Reviewing a minibinder against a plant EF-hand protein

The site on this target, an EF-hand domain-containing protein from flowering plants (Mesangiospermae), poses a problem of mixed chemistry. Its helices present a tryptophan and several aliphatic side chains among acidic, basic and amide groups. A binder has to cover the nonpolar surface while leaving the polar groups with either partners or water.

The target sequence is: MENKAILKEWFERVDSEKTGSITAVQLKRALAVGNLELSISVVEQMIRMYDFDRNGTMSFEEFVALNKFLLKVQHAFSDLERGRGYLVPDDVYEALVKIGFSLDSPSFYSVCESFDQKKNGRFRLDDFMSLCIFVHSARNLFSSFDTAKQGRVTLDFNQFVYCTANCRI

The starting design, a helical minibinder of 72 residues, is: ERRLLAYLIDQIDRSGGNAEAAVFLANFGMNFSPESKRRMRRAVRRALRRARRRGATPEDEDNFDFALRILQ

Computed backbone of the complex, before any changes:
């Protein structure tokens, strides 16, 4: 079985208008059928993470990259949710580590509070996915300024506004 | 793989026979062992039977066929 051929066929089924790329609306609908109901702003952020040509849509190669990320997030979630349908903050931290993110306590708890939509300490797959997309986007943006790999950057006010605007979900 | 398989089977069964959901969820199993894929295909067939009871369209049938092909 050729995984790329299967992914191409799936991409073509999502690309209902046959334009050769998929829109945020098409992607949001495709995710919603799998009980991953993400806001349009989160889905647009997914596209921005992989939209190297800046056209606001997702090409097949970008779709392949997104699929790998979704699988990684799904694996981490399923490993820790234990049949409950949600993660608690300790699980969220461990799941983030499995995906490749390690946050200090102030950062981690701030992110958890921001993505705890029901304010009950329980993160369903859609909550967790939104959180992962934010953290991934923030790392990409930080890395774009941290060209020397120092683990820190100096930003002026305009650069800070640029960064926060591009991570806003 | 075992926990993800169990989760995906549960989600397929909870989909109520939704053909597009079967395609979406099957994609996460495309690299599973043959045994795990066989178990997922059984879940997809349960969803297909449910869809047929409520009058599955030709498009639904095509989507279920695709989901089964993903899991071959």
């Amino acid at each position: 079985m050729e995984n790329k051929a299967i992914l191409k066929e799936w991409f073509e089924r999502v690309d209902s208008e046959k334009t050769g790329s998929i829109t945020a609306v098409q992607l949001k609908r495709a995710l919603a059928v799998g009980n991953l109901e993400l806001s349009i702003s989160v889905v647009e952020q997914m596209i921005r993470m992989y939209d190297f040509d800046r056209n606001g849509t997702m090409s097949f190669e970008e779709f392949v990259a997104l699929n790998k990320f979704l699988l990684k997030v799904q694996h981490a979630f399923s490993d820790l949710e234990r049949g409950r349908g949600y993660l608690v903050p300790d699980d969220v931290y461990e799941a983030l580590v499995k995906i490749g993110f390690s946050l200090d306590s102030p950062s981690f708890y701030s992110v958890c509070e921001s993505f705890d939509q029901k304010k009950n300490g329980r993160f369903r797959l859609d909550d967790f996915m939104s959180l992962c997309i934010f953290v991934h986007s923030a790392r990409n943006l930080f890395s774009s300024f941290d060209t020397a790999k120092q683990g820190r950057v100096t930003l002026d006010f305009n650069q800070f506004v640029y960064c926060t605007a591009n991570c806003r979900i | 793989e075992r926990r993800l398989l169990a989760y995906l089977i549960d989600q397929i069964d909870r989909s109520g026979g939704n053909a597009e959901a079967a395609v979406f969820l099957a994609n996460f199993g495309m690299n599973f062992s043959p045994e795990s894929k066989r178990r997922m295909r059984r879940a997809v067939r349960r969803a297909l039977r449910r869809a047929r009871r409520r009058g599955a369209t030709p498009e639904d049938e095509d989507n279920f066929d695709f989901a089964l092909r993903i899991l071959q």

All structures and outcomes here are computed, so the rankings reflect predictions and not measured affinities.

1. The changes E20I/F24M/D62K replace binder Glu20, which rests on target Val33, Phe24, which lies against target Trp10, Leu31 and Gly34, and Asp62, which forms a salt bridge with target Arg13. The result is predicted to be a looser binder than the starting design, which is kept. No reliable bound structure emerges, and the loss cannot be assigned to any one change.

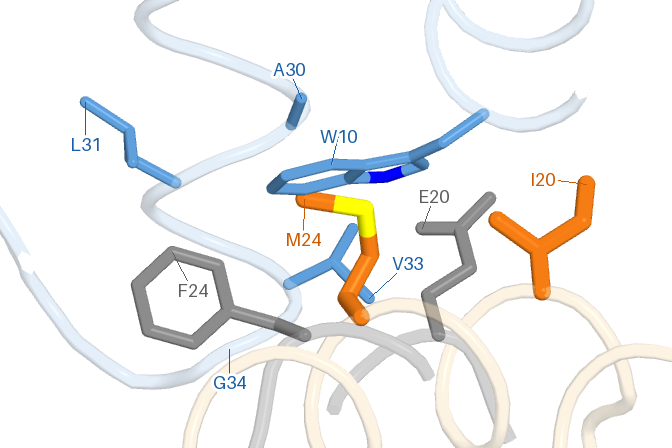
Binder changes F24M and E20I are shown with target Trp10, Leu31, Val33 and Gly34, with old side chains gray, new ones orange and target residues blue. These views use one predicted model apiece and draw its polar contacts as dashes; the text counts only contacts that most of the models share.

2. In helix 4, F66D replaces a binder ring that touches target Ile6, Glu9, Trp10 and Arg13. If it is applied, binding is predicted to go down, and the start is retained. The variant's placement is uncertain. Aspartate probably cannot cover the nonpolar surface that phenylalanine does, and it would bring a negative charge near target Glu9.

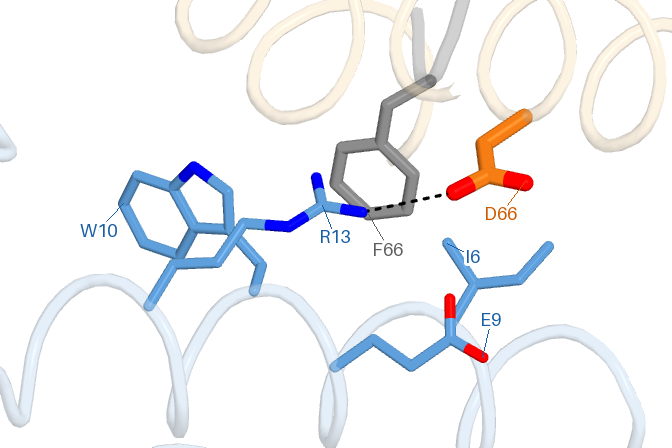
Binder change F66D is shown with target Ile6, Glu9, Trp10 and Arg13.

3. In helix 2, V23R replaces a small binder side chain lying against target Trp10. Given this change, expected binding is diminished, so it is dropped. There is no dependable model of the new contacts, but a long, charged arginine may fit poorly beside the tryptophan and be repelled by nearby target Arg13.

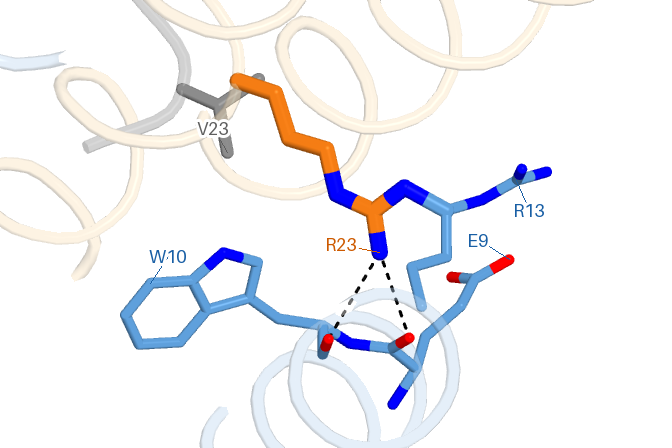
Binder change V23R is shown with target Glu9, Trp10 and Arg13.

4. The changes F24M/N63E/I70V affect binder Phe24, against target Trp10, Leu31 and Gly34, binder Asn63, hydrogen-bonded to target Arg13, and binder Ile70, against target Ile6. Predicted binding goes down, and the start stays in place. The complex cannot be modelled with confidence. Trimming two nonpolar side chains may weaken packing, but that effect cannot be separated from the new charge.

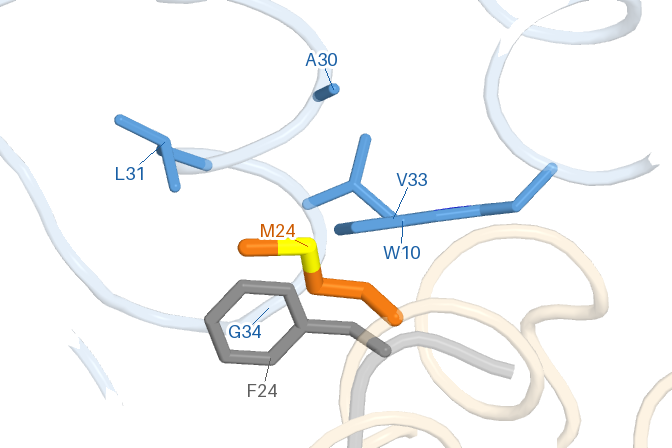
Binder change F24M is shown with target Trp10, Ala30, Leu31, Val33 and Gly34.

5. In helix 1, Y7F removes the hydroxyl from binder Tyr7, which touches target Gln74, Phe77 and Ser78. The modelled complex appears about as stable as the best design so far, and the change is not adopted. The new ring keeps target Phe77 and Ser78 and trades Gln74 for Leu125, so the hydroxyl seems dispensable.

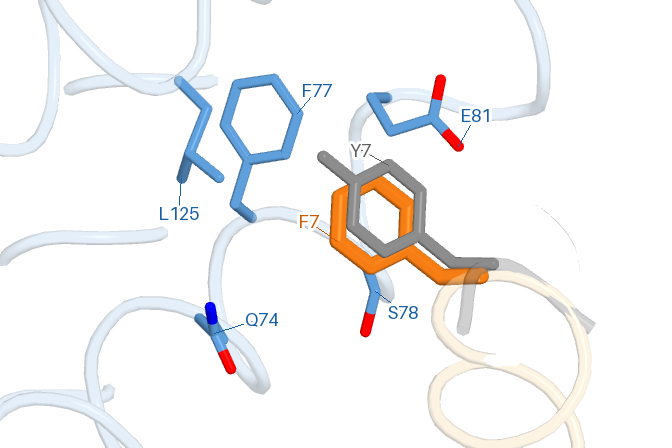
Binder change Y7F is shown with target Gln74, Phe77, Ser78 and Leu125.

6. The changes L8I/F28I/D62P replace binder Leu8, which grazes target Gln74, Phe28, which sits on target Leu70 and Leu71, and Asp62, the partner of target Arg13. This binder is predicted to be looser than the start and is set aside. Its bound position is unresolved. Losing the ring or putting proline in helix 4 could each be costly, but the trial isolates neither.

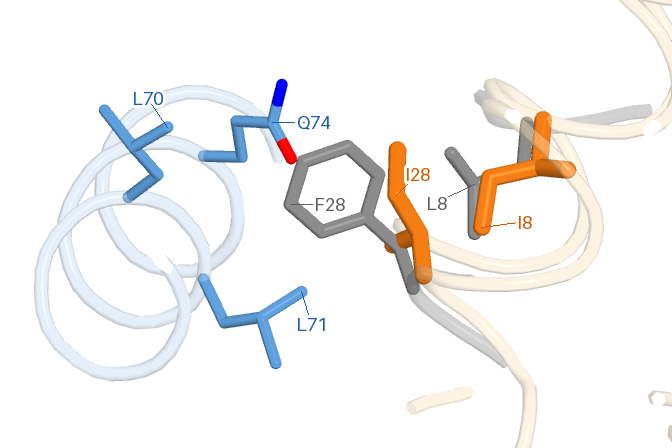
Binder changes F28I and L8I are shown with target Leu70, Leu71 and Gln74.

7. The change F24V shrinks the binder side chain that meets target Trp10, Leu31 and Gly34. If it is applied, predicted binding stays roughly flat, and phenylalanine is retained. The valine touches target Trp10 and Val33, and binder Ala21 now meets Val33 as well. This rearranged nonpolar packing may make up for the missing ring.

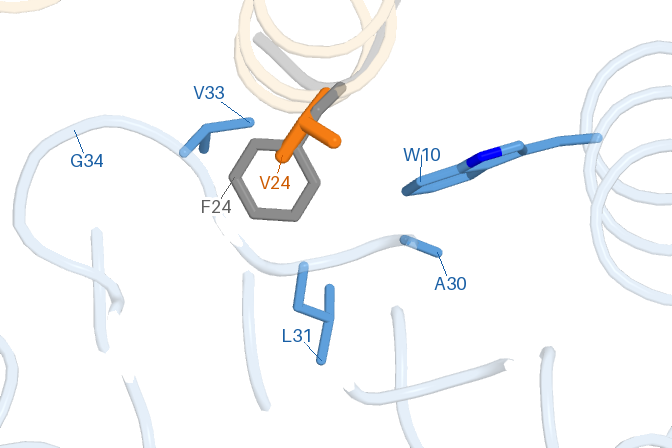
Binder change F24V is shown with target Trp10, Leu31, Val33 and Gly34.

8. In helix 1, D10R reverses the charge of binder Asp10, which has no consistent contact with the target. Given this change, expected binding is improved, and the variant becomes the best design so far. Binder Arg10 forms a salt bridge with target Glu81. The likely reason is that a long, positive side chain reaches an acidic group that aspartate could only repel.

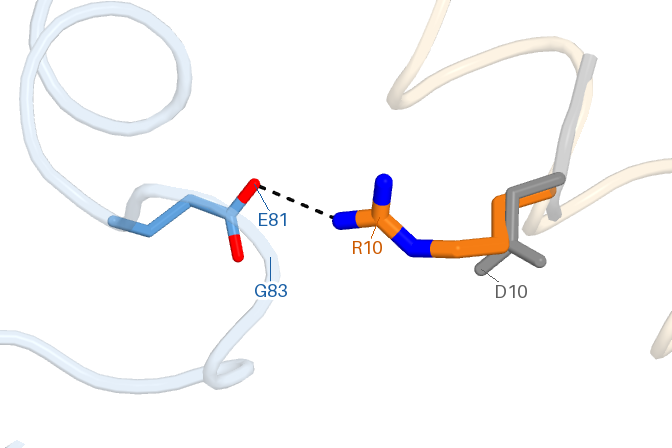
Binder change D10R is shown with target Glu81 and Gly83.

9. In helix 2, L25W enlarges binder Leu25, which also lacks a steady target contact. Predicted binding goes up, and the change is carried forward with D10R. Binder Trp25 lies against target Gly34 and Leu125, while binder Phe24 gains target Leu36. The broad indole probably covers surface beyond the reach of leucine, including backbone left exposed at the glycine.

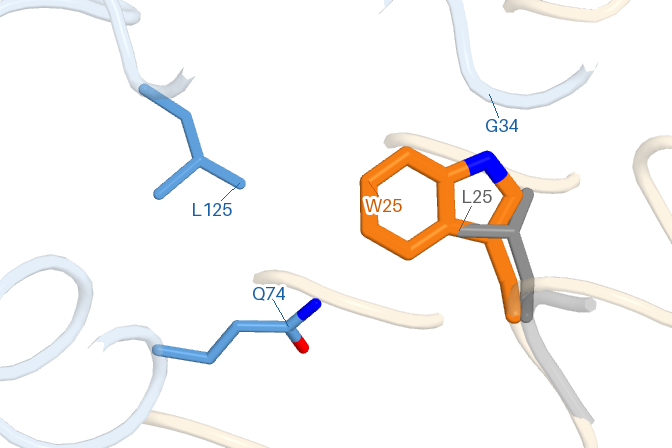
Binder change L25W is shown with target Gly34, Gln74 and Leu125.

10. The change E20V puts a nonpolar side chain where binder Glu20 rests on target Val33. The modelled complex appears far less stable than the best design so far, so glutamate stays. The valine still touches target Val33, and binder Val23 settles against target Trp10, so the contacts do not explain the loss. The missing charge or valine's weaker helix preference may contribute.

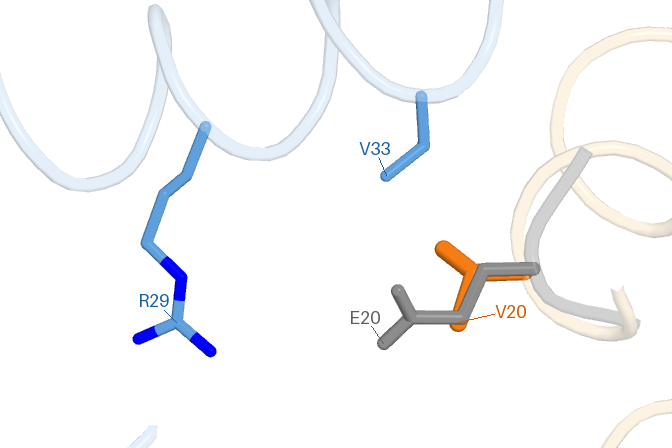
Binder change E20V is shown with target Arg29 and Val33.

11. In a binder loop, N18M replaces Asn18, which only brushes target Val33. The resulting binder is predicted to be about as tight as the best design so far and is not adopted. Methionine finds no lasting target contact, which may explain the lack of benefit, although binder Phe28 picks up target Trp10.

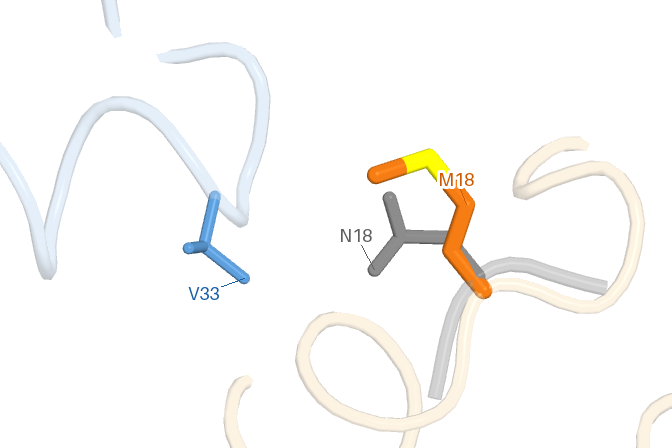
Binder change N18M is shown with target Val33.

12. The change V23A shortens binder Val23, which touches target Trp10 only lightly in the best design so far. If it is applied, computed binding stays about level, and valine is kept. Alanine makes no steady target contact. This suggests that the arginine in trial 3 suffers from added bulk or charge more than from the loss of valine.

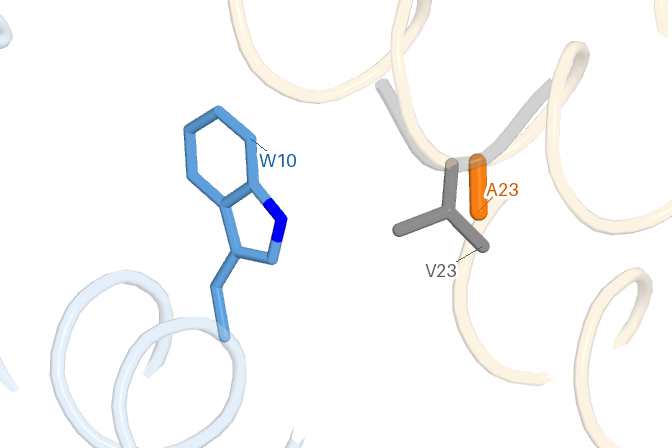
Binder change V23A is shown with target Trp10.

13. The changes R10P/E20F/F66N replace binder Arg10, paired with target Glu81, binder Glu20, on target Val33, and binder Phe66, against target Ile6, Glu9, Trp10 and Arg13. Expected binding is greatly diminished, and none is kept. No trustworthy bound structure is obtained. A lost salt bridge, a proline within helix 1 and the removal of the glutamate and the ring are all plausible causes.

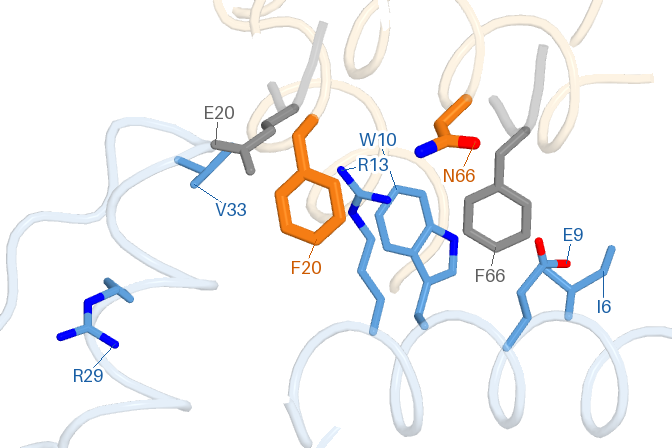
Binder changes F66N and E20F are shown with target Ile6, Trp10, Arg13, Arg29 and Val33.

14. On its own, D62K reverses the charge of binder Asp62, which pairs with target Arg13. Predicted binding more or less stays put, and aspartate is retained. Lysine only grazes that arginine, and binder Arg3 loses its hydrogen bond to the backbone of target Asp79. Binder Phe28 trades target Leu70 for Trp10. The salt bridge apparently adds little in this design, perhaps because water competes for both charges.

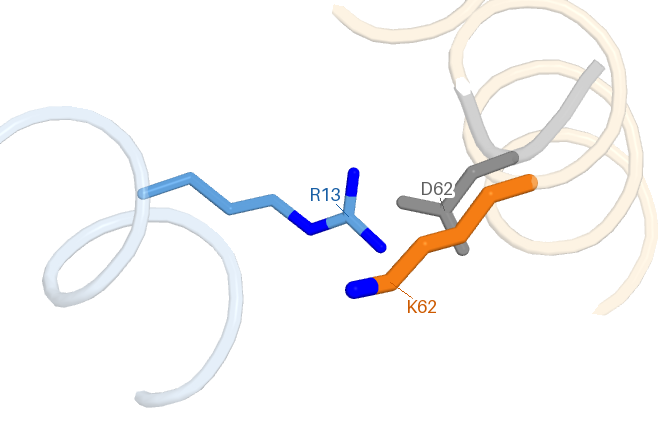
Binder change D62K is shown with target Arg13.

15. The changes L4P/R69K/I70F affect both ends of the binder. Its Leu4 touches target Gln74, His75 and Ser78, its Arg69 pairs with target Glu9 while lying near the like charge of Arg13, and its Ile70 touches target Ile6. The modelled complex appears far more stable than the best design so far, and all three are carried forward. Binder Pro4 meets target His75, Ser78 and Asp79, binder Lys69 keeps the salt bridge without the close like charge, and binder Phe70 spans target Ile6 and Trp10. Elsewhere, binder Val23 closes on target Trp10, binder Tyr7 loses target Leu125, and binder Arg3 nears the positive target Arg82. Added aromatic packing and reduced repulsion at target Arg13 may both help, and proline is often tolerated in a helix's first turn, but no change can be credited alone.

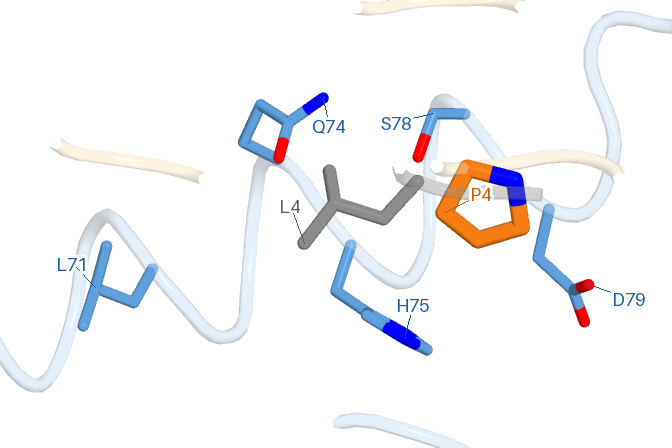
Binder change L4P is shown with target Gln74, His75, Ser78 and Asp79.

16. In helix 1, L8S puts a small polar residue in place of binder Leu8, which makes only glancing contact with target Gln74. The result is predicted to be a looser binder, so leucine stays. Serine grazes the same glutamine, binder Tyr7 gains target Leu125, and binder Trp25 gains target Gln74. Binder Phe28 loses target Leu70 and gains a backbone hydrogen bond to target His75. These shifts give no clear explanation, though leucine may support the binder's own fold.

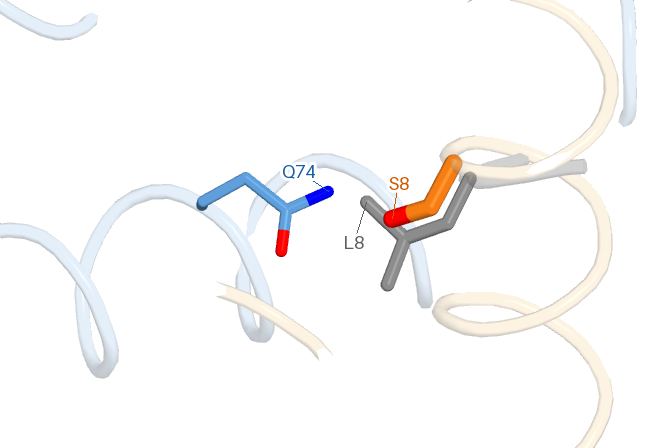
Binder change L8S is shown with target Gln74.

The best design overall comes from trial 15 and carries L4P/D10R/L25W/R69K/I70F. It is predicted to bind far better than the start, and its interface is modelled with confidence.

Its sequence is: ERRPLAYLIRQIDRSGGNAEAAVFWANFGMNFSPESKRRMRRAVRRALRRARRRGATPEDEDNFDFALKFLQ

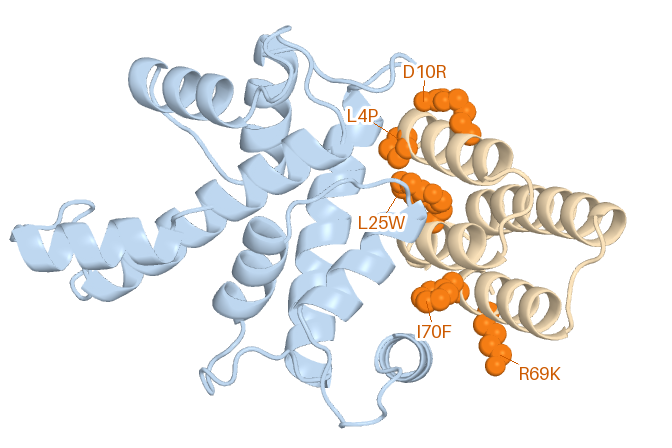
The whole final complex is shown with the target pale blue, the binder pale orange and the side chains that differ from the start as orange spheres.

The predictions favor a binder that covers this target's nonpolar surface with aromatic side chains. Binder Phe66 and Phe70 cover target Ile6 and Trp10, binder Trp25 reaches target Gly34 and Leu125, and binder Phe28 sits on target Leu70 and Leu71. Single changes support the rings at binder positions 25 and 66, while those at 28 and 70, like Pro4 and Lys69, are tested only in combinations. Binder position 24 accepts phenylalanine or valine, position 7 tyrosine or phenylalanine, and position 23 valine or alanine.

Around that packing, the predictions favor arginine at binder position 10, facing target Glu81, and glutamate at binder position 20. The best design also keeps a positive partner for target Glu9 and hydrogen bonds from binder Asn27, Asn31 and Asn63 to target Asn67, Asn3 and Arg13, respectively, while the charge at binder position 62 seems to matter little. The binder changes to avoid, as modelled, are an acid in place of Phe66, a bulky cation in place of Val23, valine in place of Glu20 and serine in place of Leu8, even though that leucine scarcely meets the target.